Q: The target is a DUF2249 domain-containing protein from Oceanospirillaceae: MPQLVHIDVSELEPPEPMATVLKSLQQLESDAALRVYHRRQPFPLFKLLDEMGYAYHCIELNYSEFAIYIWLKNEESLHDFCYQAANQELAS

The starting binder is a nanobody, numbered sequentially along its chain: QVQLVESGGGSVQAGGSLRLSCAASGYVESIVSIAWFRQAPGKGDERVAVIFIIPGITNYADSVKGRFTISQDNAKNTVYLQMNSLKPEDTALYYCASESFDDPDLNYINWGQGTQVTVSS

The two are predicted to dock like this:
């Protein structure tokens, strides 16, 4: 089973949310995914993720509540894993 | 503000090697990535390599893959470009640039002055 690592950056002040996400990705195993809880959509992060070879899937949980699933593009099994996890989270 | 200073340029025969340095100073904590660009005579700018300081991921232009290696020394706030198997086509002004958290669009806003690399046949 792939691992899903959770972090919460919603109460951090800029630039700490992006720095925390990047540090967590550094520590992440290649067959694991990262779920980030954030108070907004971090569009600059999405640009970086694409260039670094990460895929992401951002869902809106509520007003100003977002979950962002992040995984290495080359880990094809993680795509379905993250989308299923995100769909399950939205159904709750 | 971030300042970037390049060094290590020079002349070398084809097949040779050079190592360029990009030393960063100032608000280095804001740096997201450092990239090497080159401008050859009569051509536009080309980004040849980039390193994302955290988590240390690198990317290369197809024209230099397998020959150039970008790396970092965090203790010295310096990024290196190791250039091996140099070709006359690699002759250009090489300069580094950084993306930082301070730019909400993550544009390259900090640029070095450049260091000339000349590769002779």
């Amino acid at each position: 089973m792939p691992q899903l690592v959770h972090i919460d950056v919603s109460e951090l002040e800029p630039p700490e949310p992006m720095a925390t996400v990047l540090k967590s990705l550094q520590q992440l195993e290649s067959d694991a995914a990262l779920r980030v809880y954030h108070r907004r959509q971090p569009f600059p992060l999405f640009k970086l993720l694409d260039e670094m070879g990460y895929a992401y899937h951002c869902i809106e949980l509520n007003y100003s509540e977002f979950a962002i699933y992040i995984w290495l593009k080359n880990e094809e099994s993680l795509h379905d894993f993250c989308y299923q996890a995100a769909n399950q989270e939205l159904a709750s | 503000q971030v300042q970037l200073v390049e060094s290590g340029g020079g002349s070398v025969q084809a097949g040779g090697s050079l190592r360029l340095s990009c030393a960063a100073s100032g608000y280095v904590e804001s740096i997201v990535s450092i990239a090497w660009f080159r401008q050859a005579p009569g051509k536009g700018d080309e980004r040849v390599a980039v390193i994302f300081i955290i988590p240390g991921i690198t990317n290369y232009a197809d024209s230099v893959k397998g020959r150039f290696t970008i790396s970092q020394d965090n203790a010295k706030n310096t990024v290196y470009l190791q250039m091996n198997s140099l070709k006359p086509e690699d002759t250009a002004l090489y300069y580094c640039a950084s993306e930082s958290f301070d730019d909400p669009d993550l544009n390259y806003i900090n640029w070095g002055q450049g260091t000339q690399v000349t590769v002779s046949s």

A: All structures and binding outcomes here are computed predictions, not measurements.

Q: Binder F52, in CDR2, rests against target L48, E51 and M52. If we introduce F to Y at position 52, should we expect the binder to improve?

A: No, expect a decline. The variant has no reliable pose, so the cause is uncertain. Tyrosine adds a hydroxyl that needs room and a polar partner, which this design may not offer.

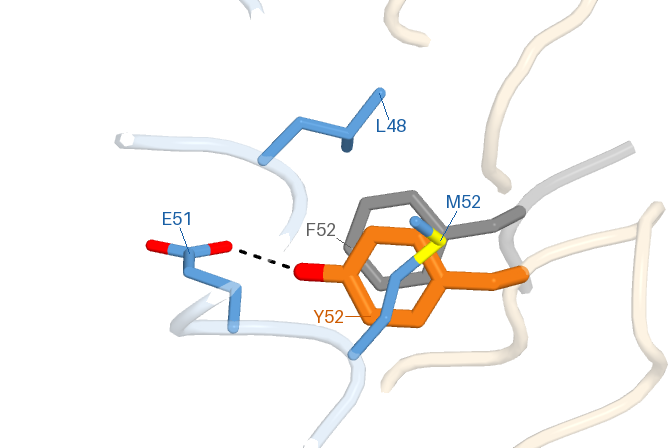
F to Y at position 52, with the old side chain in gray, the new one in orange and target L48, E51 and M52 in blue. These views use one predicted model apiece and draw its polar contacts as dashes; the text counts only contacts that most of the models share.

Q: Binder I54, also in CDR2, touches target L22, K23 and Q26. Would I to Q at position 54, together with F to D at position 52, tighten or loosen the grip?

A: Loosen it, the prediction says, and no dependable binding geometry emerges. Making both hydrophobic side chains polar probably sacrifices packing, though neither mutation can be blamed alone.

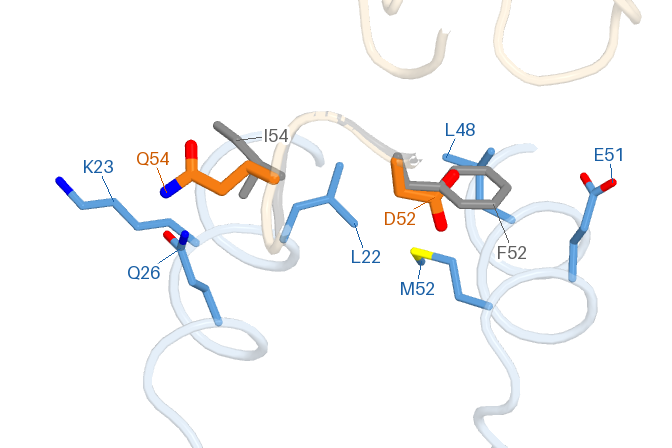
F to D at position 52 and I to Q at position 54, overlaid on the working design's pose, with target L22, K23, Q26, L48, E51 and M52.

Q: In CDR3, binder N107 only grazes target K47. What is the verdict on N to W at position 107: tighter, looser or the same?

A: Looser, as modelled. The complex is too uncertain to show why, but a bulky indole may be hard to accommodate at this edge of the interface.

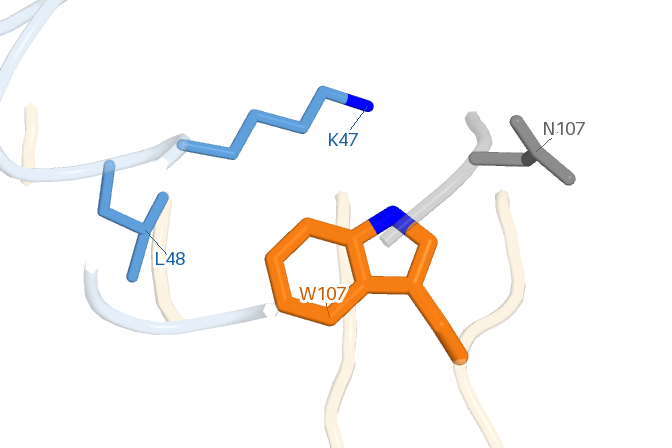
N to W at position 107, overlaid on the working design's pose, with target K47 and L48.

Q: Return to the binder's ring against target L48, E51 and M52. With F to L at position 52, would you call the result a stronger or weaker binder?

A: Weaker, by prediction, with no trustworthy placement on the target. Leucine is still hydrophobic, so the size or flat shape of the ring may matter too.

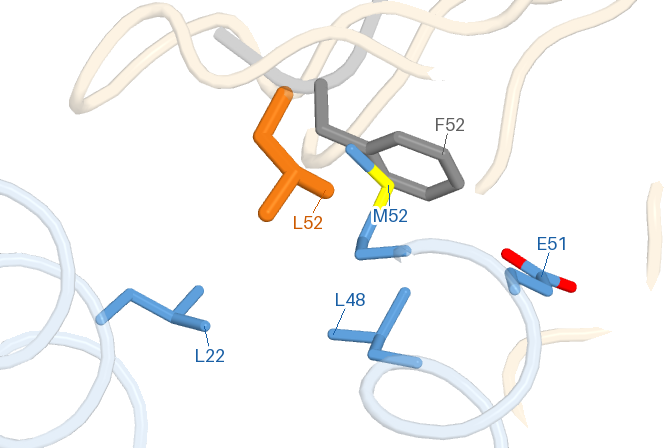
F to L at position 52, with target L22, L48, E51 and M52.

Q: Binder L106, in CDR3, lies against target P44 and L48 and has a backbone hydrogen bond to K47. After L to A at position 106, how well does the nanobody bind?

A: Probably less well than before. The prediction leaves the new contacts unresolved, but alanine is likely too short to cover the nonpolar surface that leucine reaches.

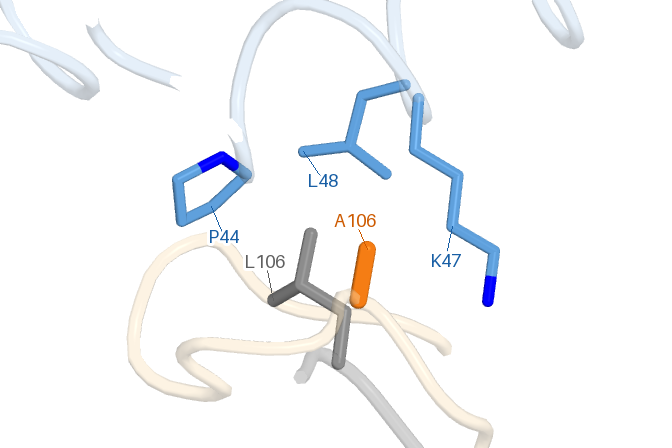
L to A at position 106, with target P44, K47 and L48.

Q: Its neighbor, binder D105, just brushes target K47. Should we expect an improvement from D to W at position 105?

A: No, a decline is expected, and there is no firm pose to explain it. Trading a small, water-friendly acid for a large ring might disturb the loop or remove a weak attraction to the lysine.

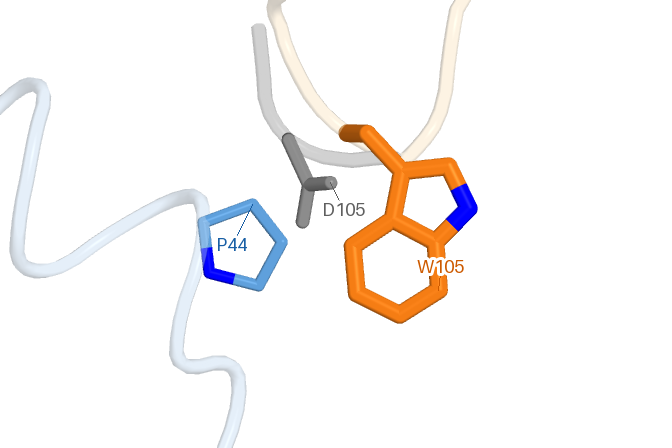
D to W at position 105, with target P44.

Q: Binder N59, in CDR2, hydrogen bonds to the backbone of target E51. Would N to I at position 59 tighten or loosen the grip?

A: Neither, likely: predicted binding is about level, although the pose is uncertain. Isoleucine's side chain cannot form that bond, which suggests the bond is dispensable or its loss is offset. The starting sequence remains the working design.

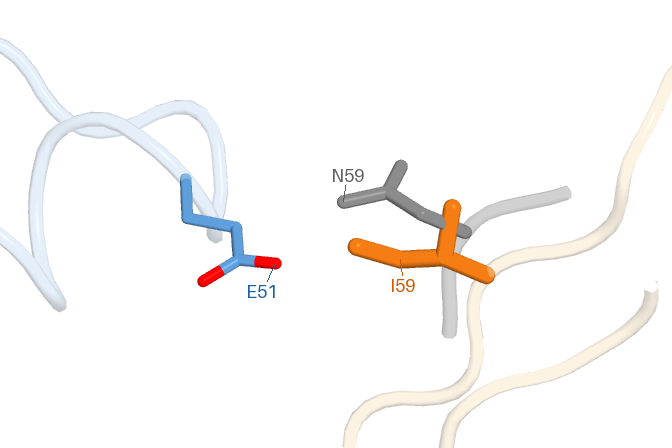
N to I at position 59, with target E51.

Q: Binder F101, in CDR3, covers target P15, M18, A19 and L22, while binder I54 meets L22, K23 and Q26. What is your verdict on I to K at position 54 with F to W at position 101?

A: Looser binding is predicted, without a settled pose. Lysine could be repelled by target K23, and tryptophan could be too large for the phenylalanine's patch. Either or both may be responsible.

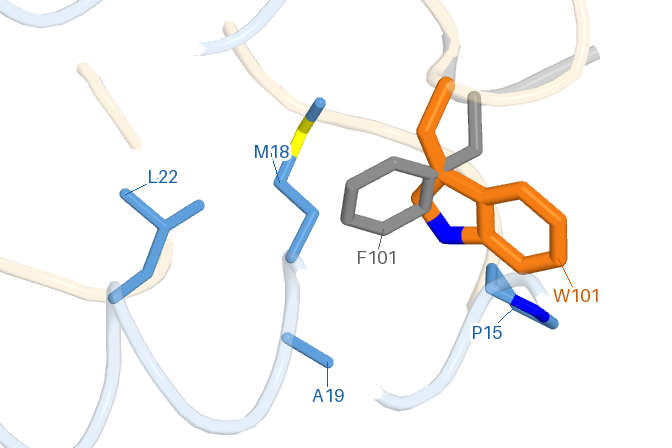
F to W at position 101, overlaid on the working design's pose, with target P15, M18, A19 and L22.

Q: Suppose F to Y at position 52, facing target L48, E51 and M52, comes with D to G at position 105, at the fringe of target K47. Is that a stronger or weaker binder?

A: Weaker, in the prediction, and its contacts cannot be read reliably. The tyrosine alone is already unfavorable in this background, so the glycine's effect is unclear.

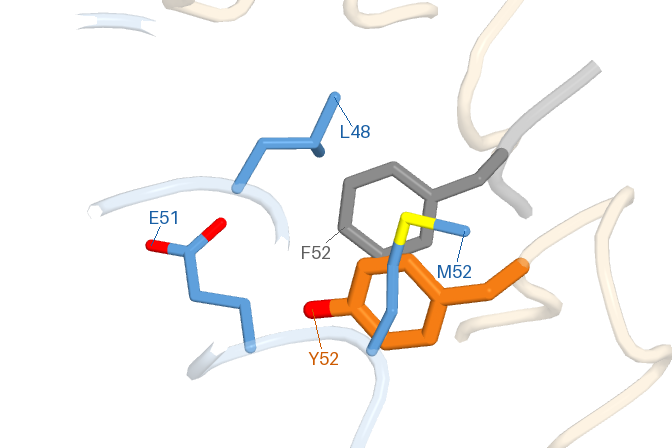
F to Y at position 52, with target L48, E51 and M52.

Q: Binder E99, in CDR3, makes only glancing contact with target K47 and L48. After E to R at position 99, how well does it bind?

A: Probably better than before, by prediction, and this becomes the working design. R99 forms a salt bridge with target E51, though it also sits near the positive K47. Offering E51 a long, positive partner in place of another acid apparently outweighs that repulsion.

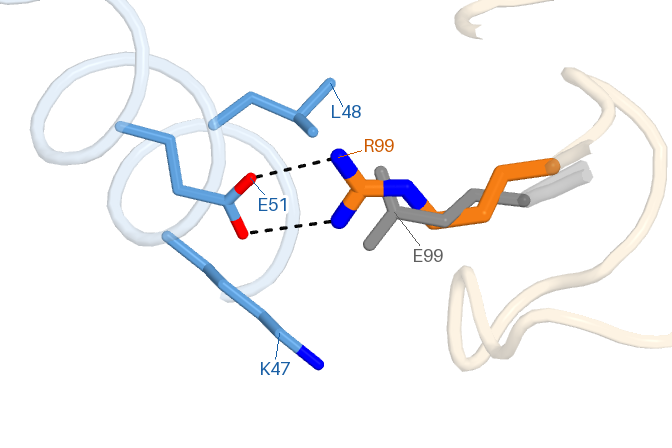
E to R at position 99, with target K47, L48 and E51.

Q: With R99 in place, binder F52 touches target E51 and M52. If we now introduce F to Y at position 52, should we expect improvement?

A: No, expect no meaningful change. Y52 meets target L48 and M52 and hydrogen bonds to E51, and binder D105 gains a backbone hydrogen bond to target K47. However, the binder's framework R47 loses its salt bridge with target E51, binder I54 loses contact with target Q26, and binder L106 with target M18. Gains and losses seem to cancel, and the working design keeps F52.

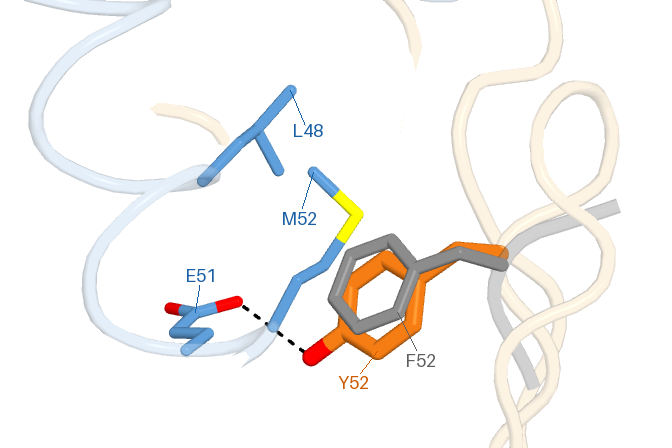
F to Y at position 52, with target L48, E51 and M52.

Q: Binder P55, in CDR2, sits against target Q26 and M52. Would P to L at position 55 tighten or loosen the grip?

A: Tighten it, and by a large predicted margin. L55 keeps those contacts and also reaches target L25, while binder I54 gains a backbone hydrogen bond to target Q26. Leucine probably fills more of the hydrophobic surface, and removing proline's constraint may let the backbone settle into that bond. The working design now carries L55 and R99.

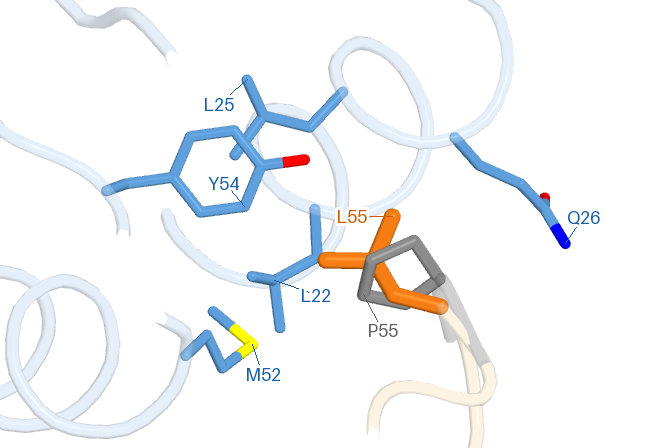
P to L at position 55, with target L22, L25, Q26, M52 and Y54.

Q: Binder V28, in CDR1, has no consistent target contact, and binder F52 now meets target L48, E51 and M52. Is binding tighter, looser or the same with V to T at position 28 and F to N at position 52?

A: Much looser, as computed, with no credible pose. Losing the ring is the likelier cause, in line with the aspartate and leucine variants, but the two mutations are not separated here.

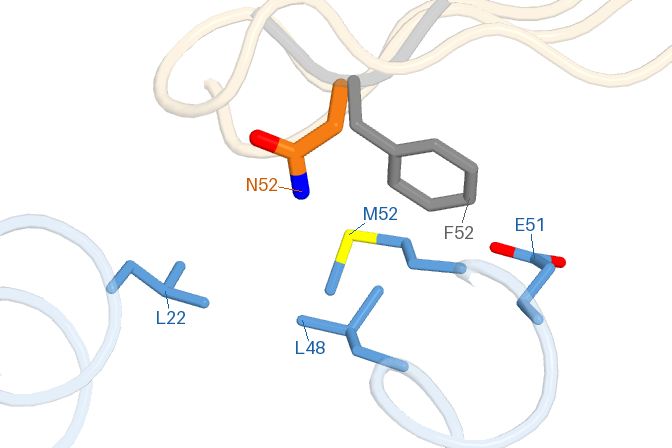
F to N at position 52, with target L22, L48, E51 and M52.

Q: Binder S33, in CDR1, also lacks a lasting target contact. Would you call the binder stronger or weaker with S to D at position 33 plus F to Y at position 52, on that same L48, E51 and M52 patch?

A: Stronger, the prediction says, and both mutations join the working design. Y52 keeps the ring's contacts and adds a hydrogen bond to target E51, while binder R47 loses its salt bridge to E51. D33 makes no stable contact with the target, so the contacts leave its role unexplained. Tyrosine alone gave no gain in earlier backgrounds, so any benefit from it may depend on D33, L55 or both.

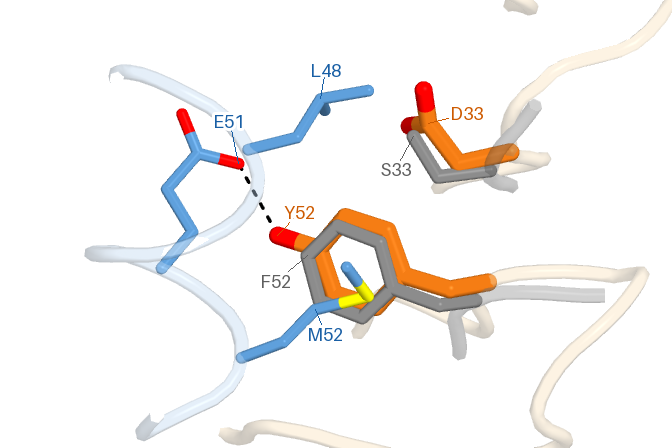
F to Y at position 52 and S to D at position 33, with target L48, E51 and M52.

Q: Binder R99 pairs with target E51 and lies close to target K47. After R to H at position 99, how well does the nanobody bind?

A: Far less well than before, by prediction. H99 has no persistent contact with the target, and although binder R47 regains its salt bridge to E51, that does not appear to compensate. Histidine is shorter and mostly uncharged at neutral pH, so arginine's reach and charge probably matter. R99 stays.

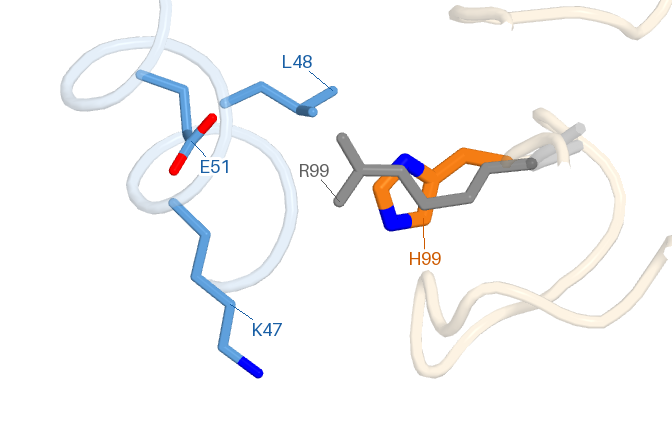
R to H at position 99, with target K47, L48 and E51.

Q: Binder D102, in CDR3, skims target P15. If we introduce D to N at position 102, should the binder improve?

A: No, expect about the same binding. N102 touches P15 just as lightly, suggesting that the charge matters little here. The working design keeps D102.

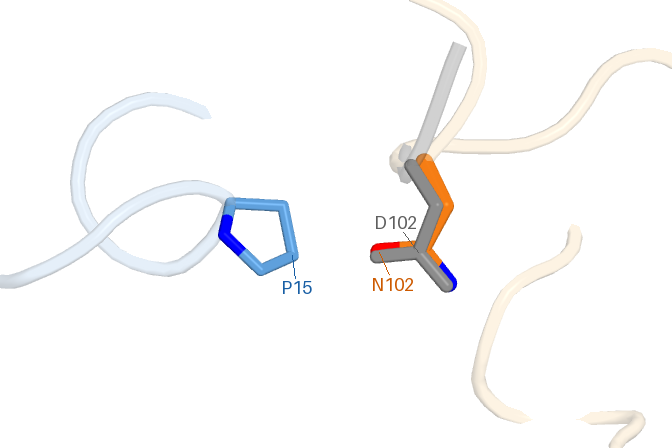
D to N at position 102, with target P15.

Q: Binder I54 lies against target L22, K23 and Q26, with a backbone hydrogen bond to Q26. Would I to R at position 54 tighten or loosen the grip?

A: Loosen it greatly, as modelled. R54 retains the L22 contact and the backbone bond, but loses the packing against K23 and Q26 and brings its positive charge near K23. Repulsion and poorer packing are the likely causes, which also fits the earlier variant with lysine here. I54 stays.

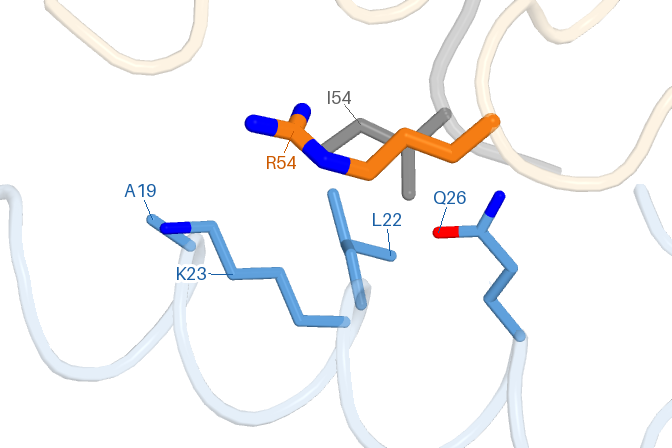
I to R at position 54, with target A19, L22, K23 and Q26.

Q: Which design comes out best overall?

A: The one with S to D at position 33, F to Y at position 52, P to L at position 55 and E to R at position 99. It is predicted to bind far better than the start, with a confidently modelled interface.

Its sequence is: QVQLVESGGGSVQAGGSLRLSCAASGYVESIVDIAWFRQAPGKGDERVAVIYIILGITNYADSVKGRFTISQDNAKNTVYLQMNSLKPEDTALYYCASRSFDDPDLNYINWGQGTQVTVSS

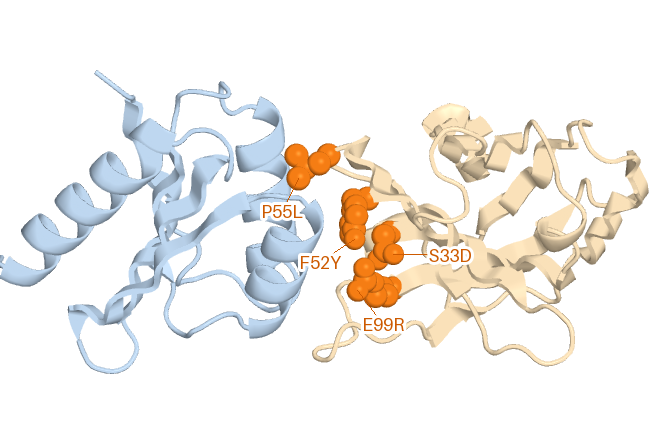
The whole final complex, with the target in pale blue, the binder in pale orange and the side chains that differ from the start as orange spheres.

Q: What does this target want from a binder?

A: The predictions favor hydrophobic cover over a largely helical site, with polar partners for target E51. In CDR2, that means an aromatic ring at position 52 over target L48, E51 and M52, isoleucine at 54 against L22, K23 and Q26, and leucine at 55 reaching L25, Q26 and M52. Tyrosine at 52 comes out ahead only in the company of binder D33, L55 and R99.

In CDR3, they favor arginine at 99 for the salt bridge to target E51, leucine at 106 over P44 and L48, and keeping phenylalanine at 101 over P15, M18, A19 and L22, though 101 is never changed alone. Binder V32 and I57 add contacts with target L48 and M52 respectively, but are never varied. Binder positions 59 and 102 each tolerate the one substitution tried.

The predictions argue against losing the ring at 52, placing a positive charge at 54 beside target K23, putting histidine or glutamate at 99, shrinking 106 to alanine, or adding tryptophan at the peripheral positions 105 and 107.